The target was the acyl carrier protein (ACP) of Teredinibacter turnerae: MSMHDQLAALIESLLDIDMEELTADSHFKDLPGWDSVNAMRLIAHIETEFAIKLPIKEYLKAETLADVQTLIARAA

The starting binder was a nanobody of 114 residues: QVQLVESGGGLVQVGGSLRLSCVVSGSVGSIYSLGWYRQAPGKRREMVADIDANGNTFYAGSVKGRFTISRDNAKKTSYLQMNNVKPEDTGVYYCRLDGPKKYWGQGTQVTVSS

Co-folded model of the target and the binder:
């Protein structure tokens, strides 16, 4: 399973959404239910699921799924 | 087979308290989060509270300071303590487990009466 597929499935689960066309270019602000609480939920779940630590300041500046994928790849 | 069973729902007066429990049966491994969602008639199901495998907790703004989520890993149980309840808290409350797979409970009704 690709990193994109893992990240997309996690986001869809956390936000309880059915978005068939989440892509690397998708913006978090456009997702139903995205807010600061869910941003903090997502990083915690990413760190647990991928067994990594992400830099919080860079994570909070991320605008797209690709931005987060880059951070995950650097931390692996 | 994994099953989630909610309990503790019912009628509660405005300003009162209620405690929901969710017991997980079956094999789920050691790394999973437990959450509570709620759905009022005609509305989208919304996250209420979430607790991850490390014990970090998250709350919807509408319940922060009033609700507390906790877990007992030995009993594979999640608890939602609901204090100072409001009419807006009325709905069906669902437990959810997020691990390698995702599971929902069947829901328990909470009704807040004035």
């Amino acid at each position: 399973m690709s990193m994109h597929d893992q990240l997309a499935a996690l986001i869809e689960s956390l936000l309880d959404i059915d978005m068939e066309e989440l892509t690397a270019d998708s913006h978090f602000k456009d997702l139903p239910g995205w807010d600061s609480v869910n941003a903090m939920r997502l990083i915690a779940h990413i760190e647990t699921e991928f067994a990594i630590k992400l830099p919080i300041k860079e994570y909070l500046k991320a605008e797209t799924l690709a931005d987060v994928q880059t951070l995950i790849a650097r931390a692996a | 087979q994994v099953q989630l069973v909610e309990s503790g729902g019912g009628l509660v007066q405005v300003g009162g308290s209620l405690r929901l429990s969710c017991v997980v049966s079956g094999s789920v491994g050691s790394i999973y989060s437990l959450g509570w969602y709620r759905q009022a008639p005609g509305k989208r199901r919304e996250m209420v509270a979430d607790i991850d495998a490390n014990g970090n907790t998250f709350y919807a703004g509408s319940v922060k300071g009033r609700f507390t989520i906790s877990r007992d890993n030995a009993k594979k149980t999640s608890y939602l303590q609901m204090n100072n309840v409001k009419p807006e808290d009325t709905g069906v409350y669902y437990c959810r487990l997020d691990g390698p797979k995702k599971y929902w409970g069947q829901g328990t009704q909470v009704t807040v009466s004035s």

The site on ACP comprised the helical residues A9, L10, S13, L14, L15, V37, N38, M40, R41, A44, H45, T48 and E49, together with the loop residues D16, I17, P32 and G33. It therefore offered a mixture of nonpolar surface, hydrogen-bonding groups and charges of both signs. Residues are numbered sequentially along each chain, rather than by an antibody numbering scheme.

Nothing was measured: the structures, and every effect on binding, came from a computer model's assessment of the interface. Each trial was compared with the parent sequence, meaning the best design up to that point. The first parent was the starting nanobody, which the model could not place on ACP with confidence.

## Trial 1: N56R

The first substitution replaced N56, in the nanobody's CDR2, with a long, positively charged arginine. The asparagine had no contacts that could be reliably assigned. The predicted effect was neutral, and the parent sequence was kept. The variant's position on ACP remained uncertain, so the added charge had no identifiable partner.

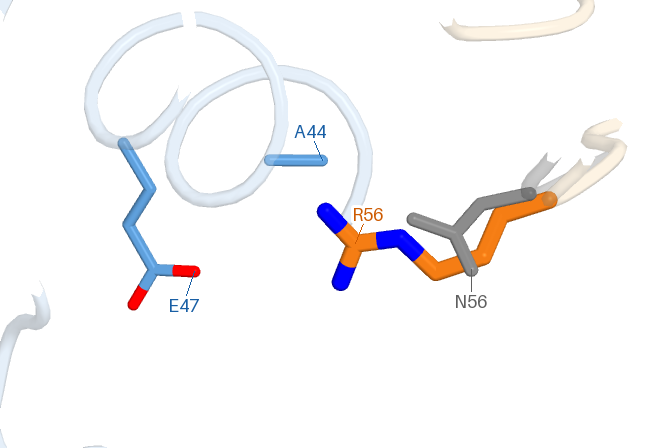
N56R is shown near ACP residues A44 and E47, with the old side chain in gray, the new one in orange and the target's residues in blue. Throughout, dashed lines are the polar contacts of just the one model drawn; only those that persist from model to model count as bonds in the text.

## Trial 2: Y59W

Y59, also in CDR2 and also without known contacts, was enlarged to tryptophan. The variant ranked about level with the parent sequence and was set aside. A larger aromatic ring can bury more surface, but here it did not give the complex a defined arrangement.

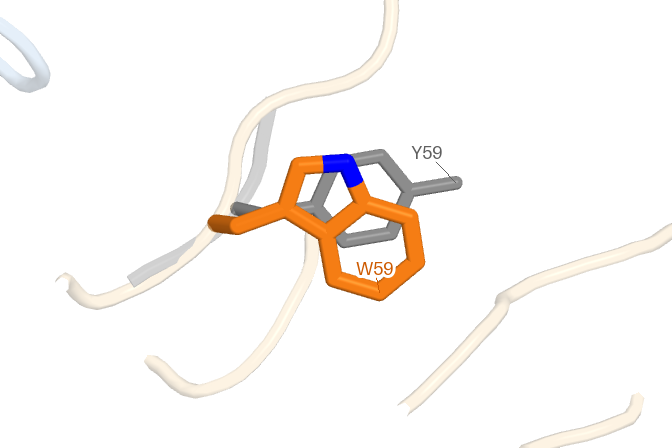
Y59W is shown with no ACP residue close enough to be drawn.

## Trial 3: D50Y

D50Y exchanged a small, acidic CDR2 side chain, whose partners were still undefined, for a bulky aromatic one. The result was a poorer predicted binder, and D50 stayed. Neither sequence had a dependable placement on ACP, so the contacts could not explain the difference.

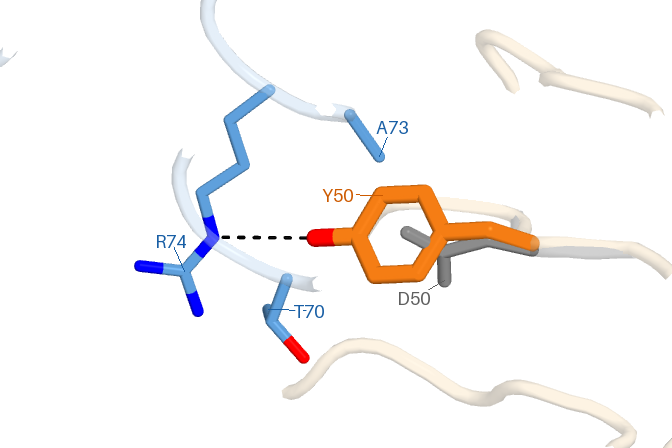
D50Y is shown near ACP residues T70, A73 and R74, with the old binder superimposed on the new pose.

## Trial 4: D98N

In CDR3, D98 likewise had no established contacts. Changing it to asparagine removed a negative charge while preserving the size of the side chain. This substitution was predicted to improve binding, and the variant became the parent sequence.

The model now settled on a pose, in which N98 formed a hydrogen bond with S13 of ACP. An amide can both donate and accept hydrogen bonds, and it costs less to bury than a carboxylate. Losing the charge may also have eased the approach to an acidic protein.

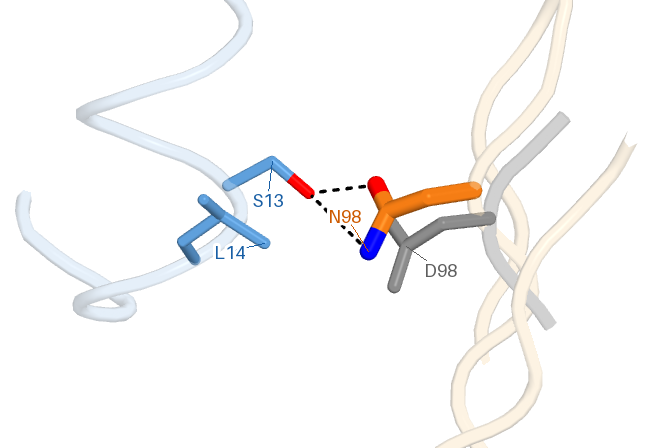
D98N is shown with ACP residues S13 and L14.

## Trial 5: R96W

The CDR3 residue R96, which hydrogen-bonded to the target's S13, was replaced with tryptophan. The variant ranked far lower and was discarded. It could no longer be docked with confidence. Possibly this parent sequence depended on the arginine's hydrogen bond, or had too little support elsewhere to accommodate a rigid ring.

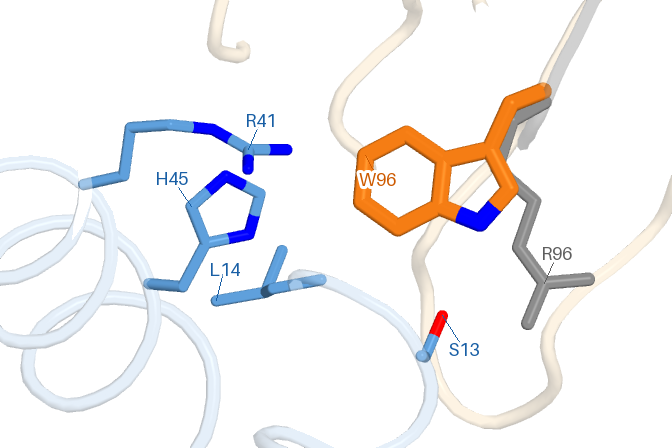
R96W is shown with ACP residues S13, L14, R41 and H45, with the variant superimposed on the earlier design's pose.

## Trial 6: G99S

G99 of CDR3 made only marginal contact with E49 of ACP. With serine in its place, the nanobody was less likely to bind, by the model, and the glycine was retained. The pose again became uncertain. Glycine permits backbone angles that other residues resist, so the loop may have needed that freedom.

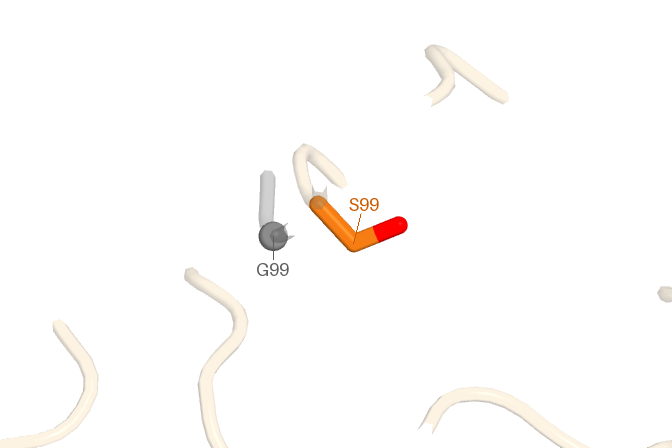
G99S is shown without any ACP residue, as none is close enough to be drawn.

## Trial 7: D52V/N98Y

Two substitutions were made together. In CDR2, D52, which only grazed the target's A44, became valine; in CDR3, N98, hydrogen-bonded to the target's S13, became tyrosine. The predicted effect was positive, and both were carried forward.

V52 packed against ACP residues A44, H45 and T48. Y98 lay against S13, L14 and H45 and hydrogen-bonded to R41. Elsewhere, the nanobody's I31 lost its packing on T48, its K102 lost its packing on S13, and its Y37 lost a hydrogen bond to the S13 backbone. Valine plausibly suited the methyl groups of A44 and T48 better than a carboxylate did, while tyrosine combined a broad packing face with a polar tip. Neither substitution was tested alone, so their contributions could not be separated.

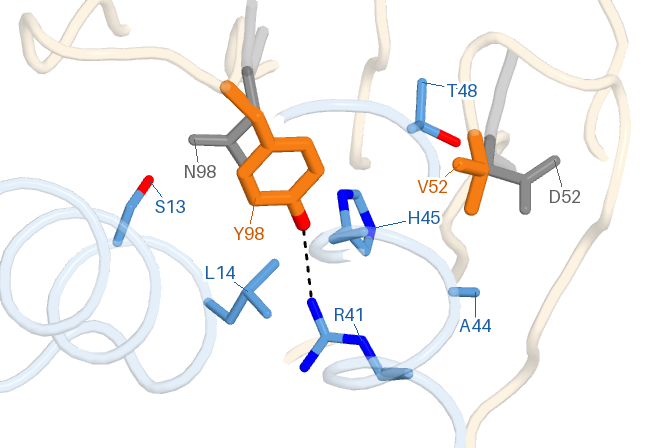
D52V/N98Y is shown with ACP residues S13, L14, R41, A44, H45 and T48.

## Trial 8: D50I

In the new parent sequence, the nanobody's D50 formed a salt bridge with R41 of ACP and a hydrogen bond with H45. Replacing it with isoleucine was predicted to impair binding severely, and the change was rejected. The variant had no reliable pose. A hydrocarbon side chain can make neither interaction, and it probably left both target residues without their polar partner.

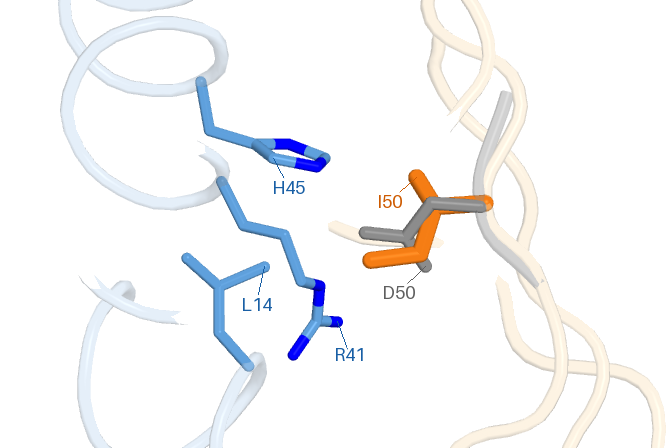
D50I is shown with ACP residues L14, R41 and H45, with the variant overlaid on the earlier design's pose.

## Trial 9: N56Y

The nanobody's N56, now just brushing the target's A44, was changed to tyrosine. The ranking hardly moved, and the parent sequence stood. Despite its size, Y56 made only the same glancing contact. Together with N56R, this suggested a peripheral position where a larger side chain found little to engage.

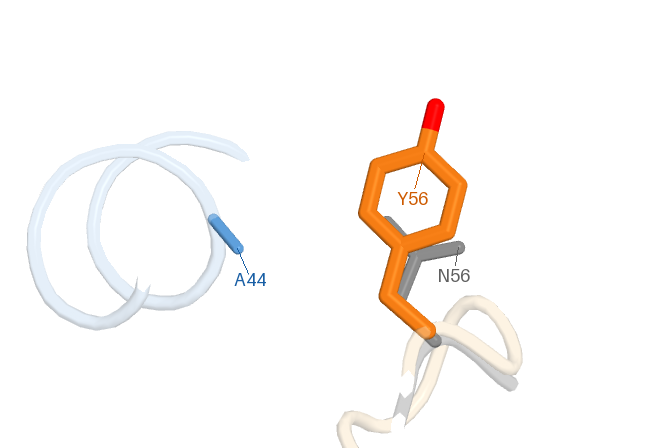
N56Y is shown with ACP residue A44.

## Trial 10: S33T

S33, in CDR1, lay at the limit of contact with H45 of ACP, and threonine added a single methyl group to it. The variant was a much poorer predicted binder and was not kept. T33 did pack against H45, so the contacts alone did not account for the loss. The branched side chain may have crowded the histidine or strained its own loop.

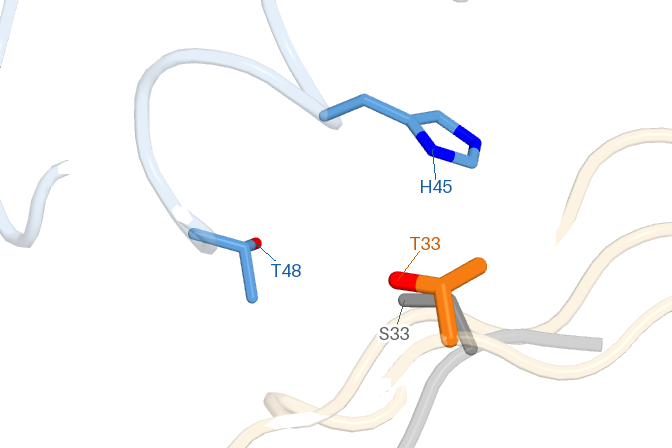
S33T is shown with ACP residues H45 and T48.

## Trial 11: R96W

R96W was tried again, this time alongside V52 and Y98. The arginine packed against the target's S13 and hydrogen-bonded to its backbone. The variant ranked far higher and became the parent sequence.

W96 packed against ACP residues S13, L14 and H45. The nanobody's Y98 gave up its contacts with L14, R41 and H45, and now lay against L10, S13 and E49, with a hydrogen bond to E49. Meanwhile, the nanobody's Y32 gained packing on T48 and E49, and its Y37 regained the hydrogen bond to the S13 backbone.

The indole ring appeared to take over the patch around L14 and H45, leaving the tyrosine to cover adjacent surface. The same substitution had ranked far lower in trial 5, and the two parents differed only at positions 52 and 98. The tryptophan's predicted benefit thus depended on one or both of those residues, perhaps because they steadied the pose.

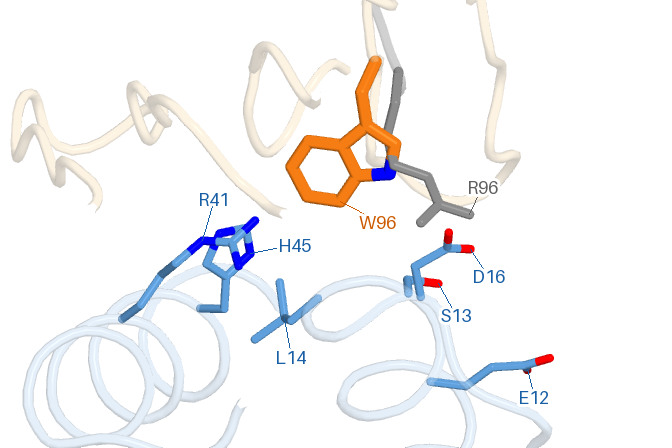
R96W is shown with ACP residues E12, S13, L14, D16, R41 and H45.

## Trial 12: D50V/K102P

The nanobody's D50, which packed and formed a salt bridge with the target's R41 and hydrogen-bonded to H45, became valine. At the same time, K102 of CDR3, which rested against the target's S13, became proline. The predicted effect was strongly negative, and neither substitution was retained.

The model could no longer position the variant confidently. Loss of the carboxylate might have been enough, judging from D50I, but proline could also have distorted the CDR3 backbone.

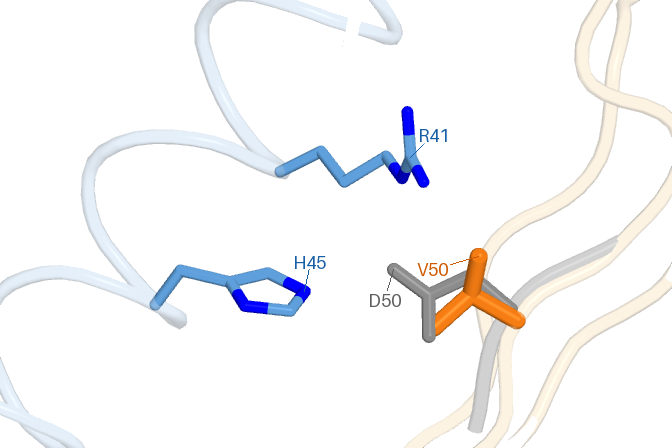
The D50V substitution is shown with ACP residues R41 and H45, with the variant superimposed on the earlier design's pose.

## Trial 13: Y32F

Y32F removed the hydroxyl from a CDR1 ring that packed against T48 and E49 of ACP. Predicted binding was essentially unchanged, and the parent sequence kept its tyrosine. F32 covered the same residues, which suggested that the ring supplied the contact and the hydroxyl added little.

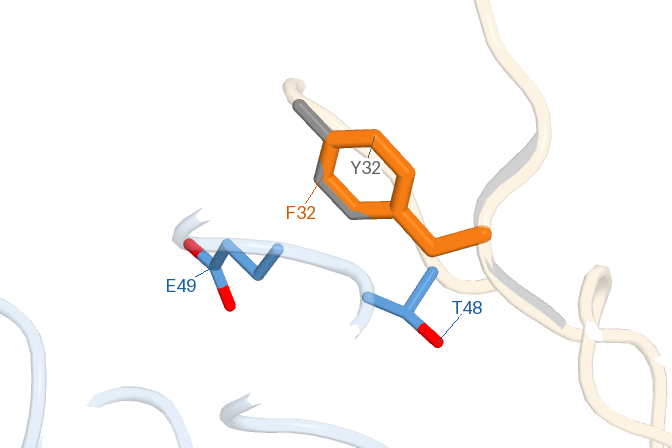
Y32F is shown with ACP residues T48 and E49.

## Trial 14: D50F

Phenylalanine was next placed at nanobody position 50, where the aspartate engaged the target's R41 and H45. By the model, this variant was far less likely to bind, so D50 remained. No trustworthy pose emerged. Aromatic rings can stack against arginine and histidine, but that was apparently no substitute here for a compact, charged hydrogen-bond acceptor. Tyrosine, isoleucine and the valine-containing variant had all ranked lower too.

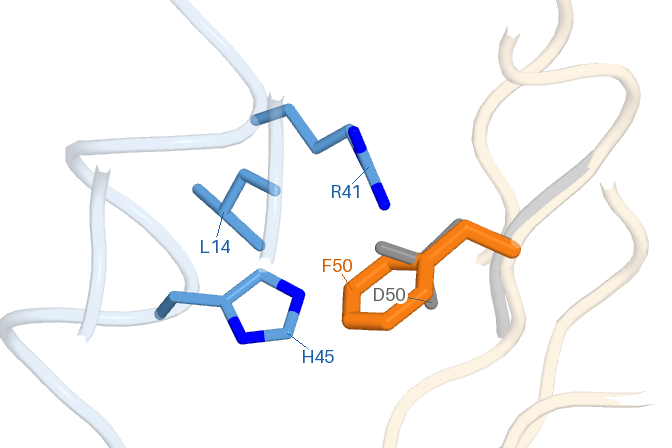
D50F is shown with ACP residues L14, R41 and H45, with the variant overlaid on the earlier design's pose.

## Trial 15: N54S

N54 of CDR2, in faint contact with A44 and T48 of ACP, was shortened to serine. The variant was a comparable predicted binder and did not displace the parent sequence. S54 kept only a light touch on T48, as might be expected of a position at the rim of the interface.

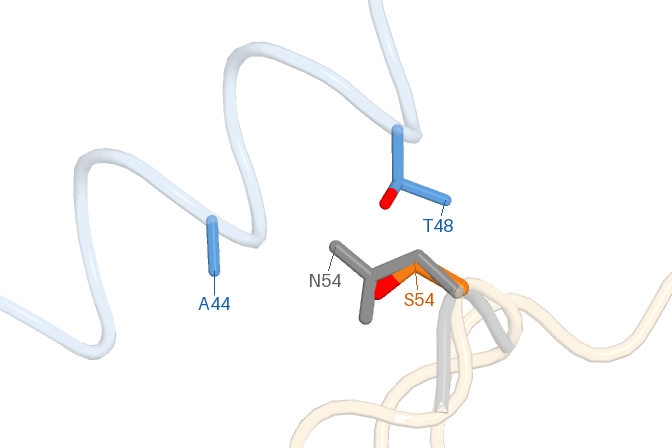
N54S is shown with ACP residues A44 and T48.

## Trial 16: K102R

The nanobody's K102, packed against the target's S13, was changed to arginine, preserving the positive charge. The two sequences ranked about equally, and the lysine stayed.

R102 kept the S13 contact and added a salt bridge to D16 of ACP. However, the nanobody's Y37 no longer packed against L14, nor its W96 against S13. These losses may have offset the gain, and the new bridge may have been worth little because D16 was already paired with the nanobody's R45.

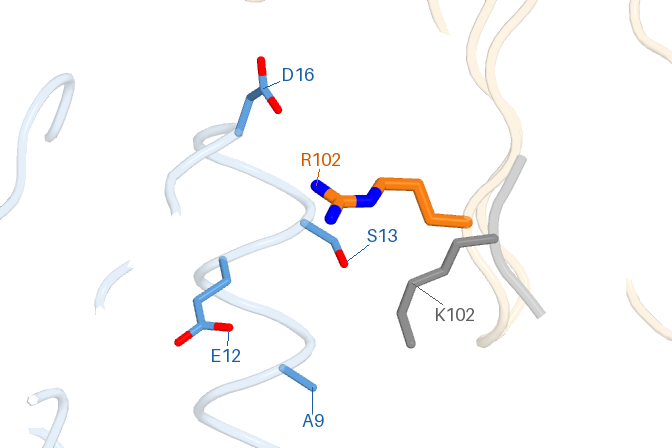
K102R is shown with ACP residues A9, E12, S13 and D16.

## Trial 17: S33T

S33T was repeated in the parent sequence containing W96, where the serine still scarcely reached the target's H45. The substitution was predicted to impair binding greatly and was dropped.

T33 both packed against H45 and hydrogen-bonded to it. However, the nanobody's Y32 lost its packing on T48 and E49, and its Y37 lost its packing on L14. The extra methyl group may have pushed neighbouring surfaces apart, consistent with the crowding suspected in trial 10.

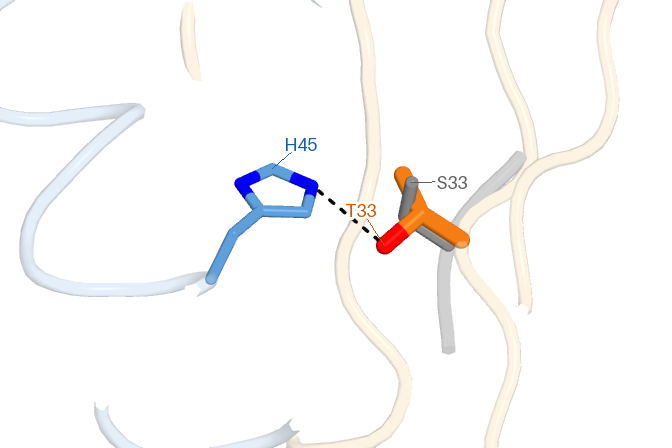
S33T is shown with ACP residue H45.

## The final design

The best design overall was that of trial 11, which differed from the start by D52V/R96W/D98Y: QVQLVESGGGLVQVGGSLRLSCVVSGSVGSIYSLGWYRQAPGKRREMVADIVANGNTFYAGSVKGRFTISRDNAKKTSYLQMNNVKPEDTGVYYCWLYGPKKYWGQGTQVTVSS

It ranked far higher than the starting nanobody, and its interface was predicted with confidence.

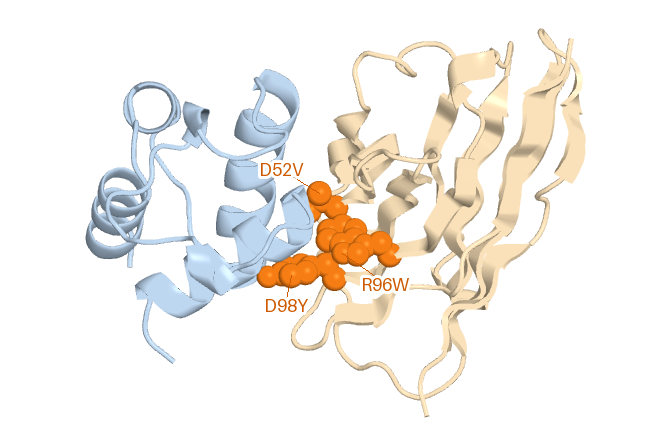
The whole final complex is shown with ACP in pale blue, the nanobody in pale orange and the side chains that differ from the start as orange spheres.

## What ACP wanted from a binder

The predictions favored an acidic anchor surrounded by nonpolar packing. The nanobody's D50 paired with R41 and H45 of ACP. Around it, W96 covered the target's S13, L14 and H45, Y98 reached L10, S13 and E49, and V52 met H45 and T48. Either tyrosine or phenylalanine at binder position 32 served against T48 and E49.

Several residues present from the start completed the modelled interface. The framework's Y37 hydrogen-bonded to the target's R41 and to the backbone of S13 and L14, while its R44, R45 and W104 gathered around the target's D16. The framework's M47 rested on R41, and F58 of CDR2 on M40, R41 and A44. None of these was varied, so their importance was inferred from contacts alone.

The predictions argued against a hydrophobic or aromatic residue at binder position 50, against enlarging S33 even to threonine and, on one early trial, against replacing G99. The substitutions tried at positions 54, 56 and 59, and K102R, made little difference. Tryptophan at position 96 was favored only once V52 and Y98 were present, so a substitution rejected in one parent sequence could be worth testing in another.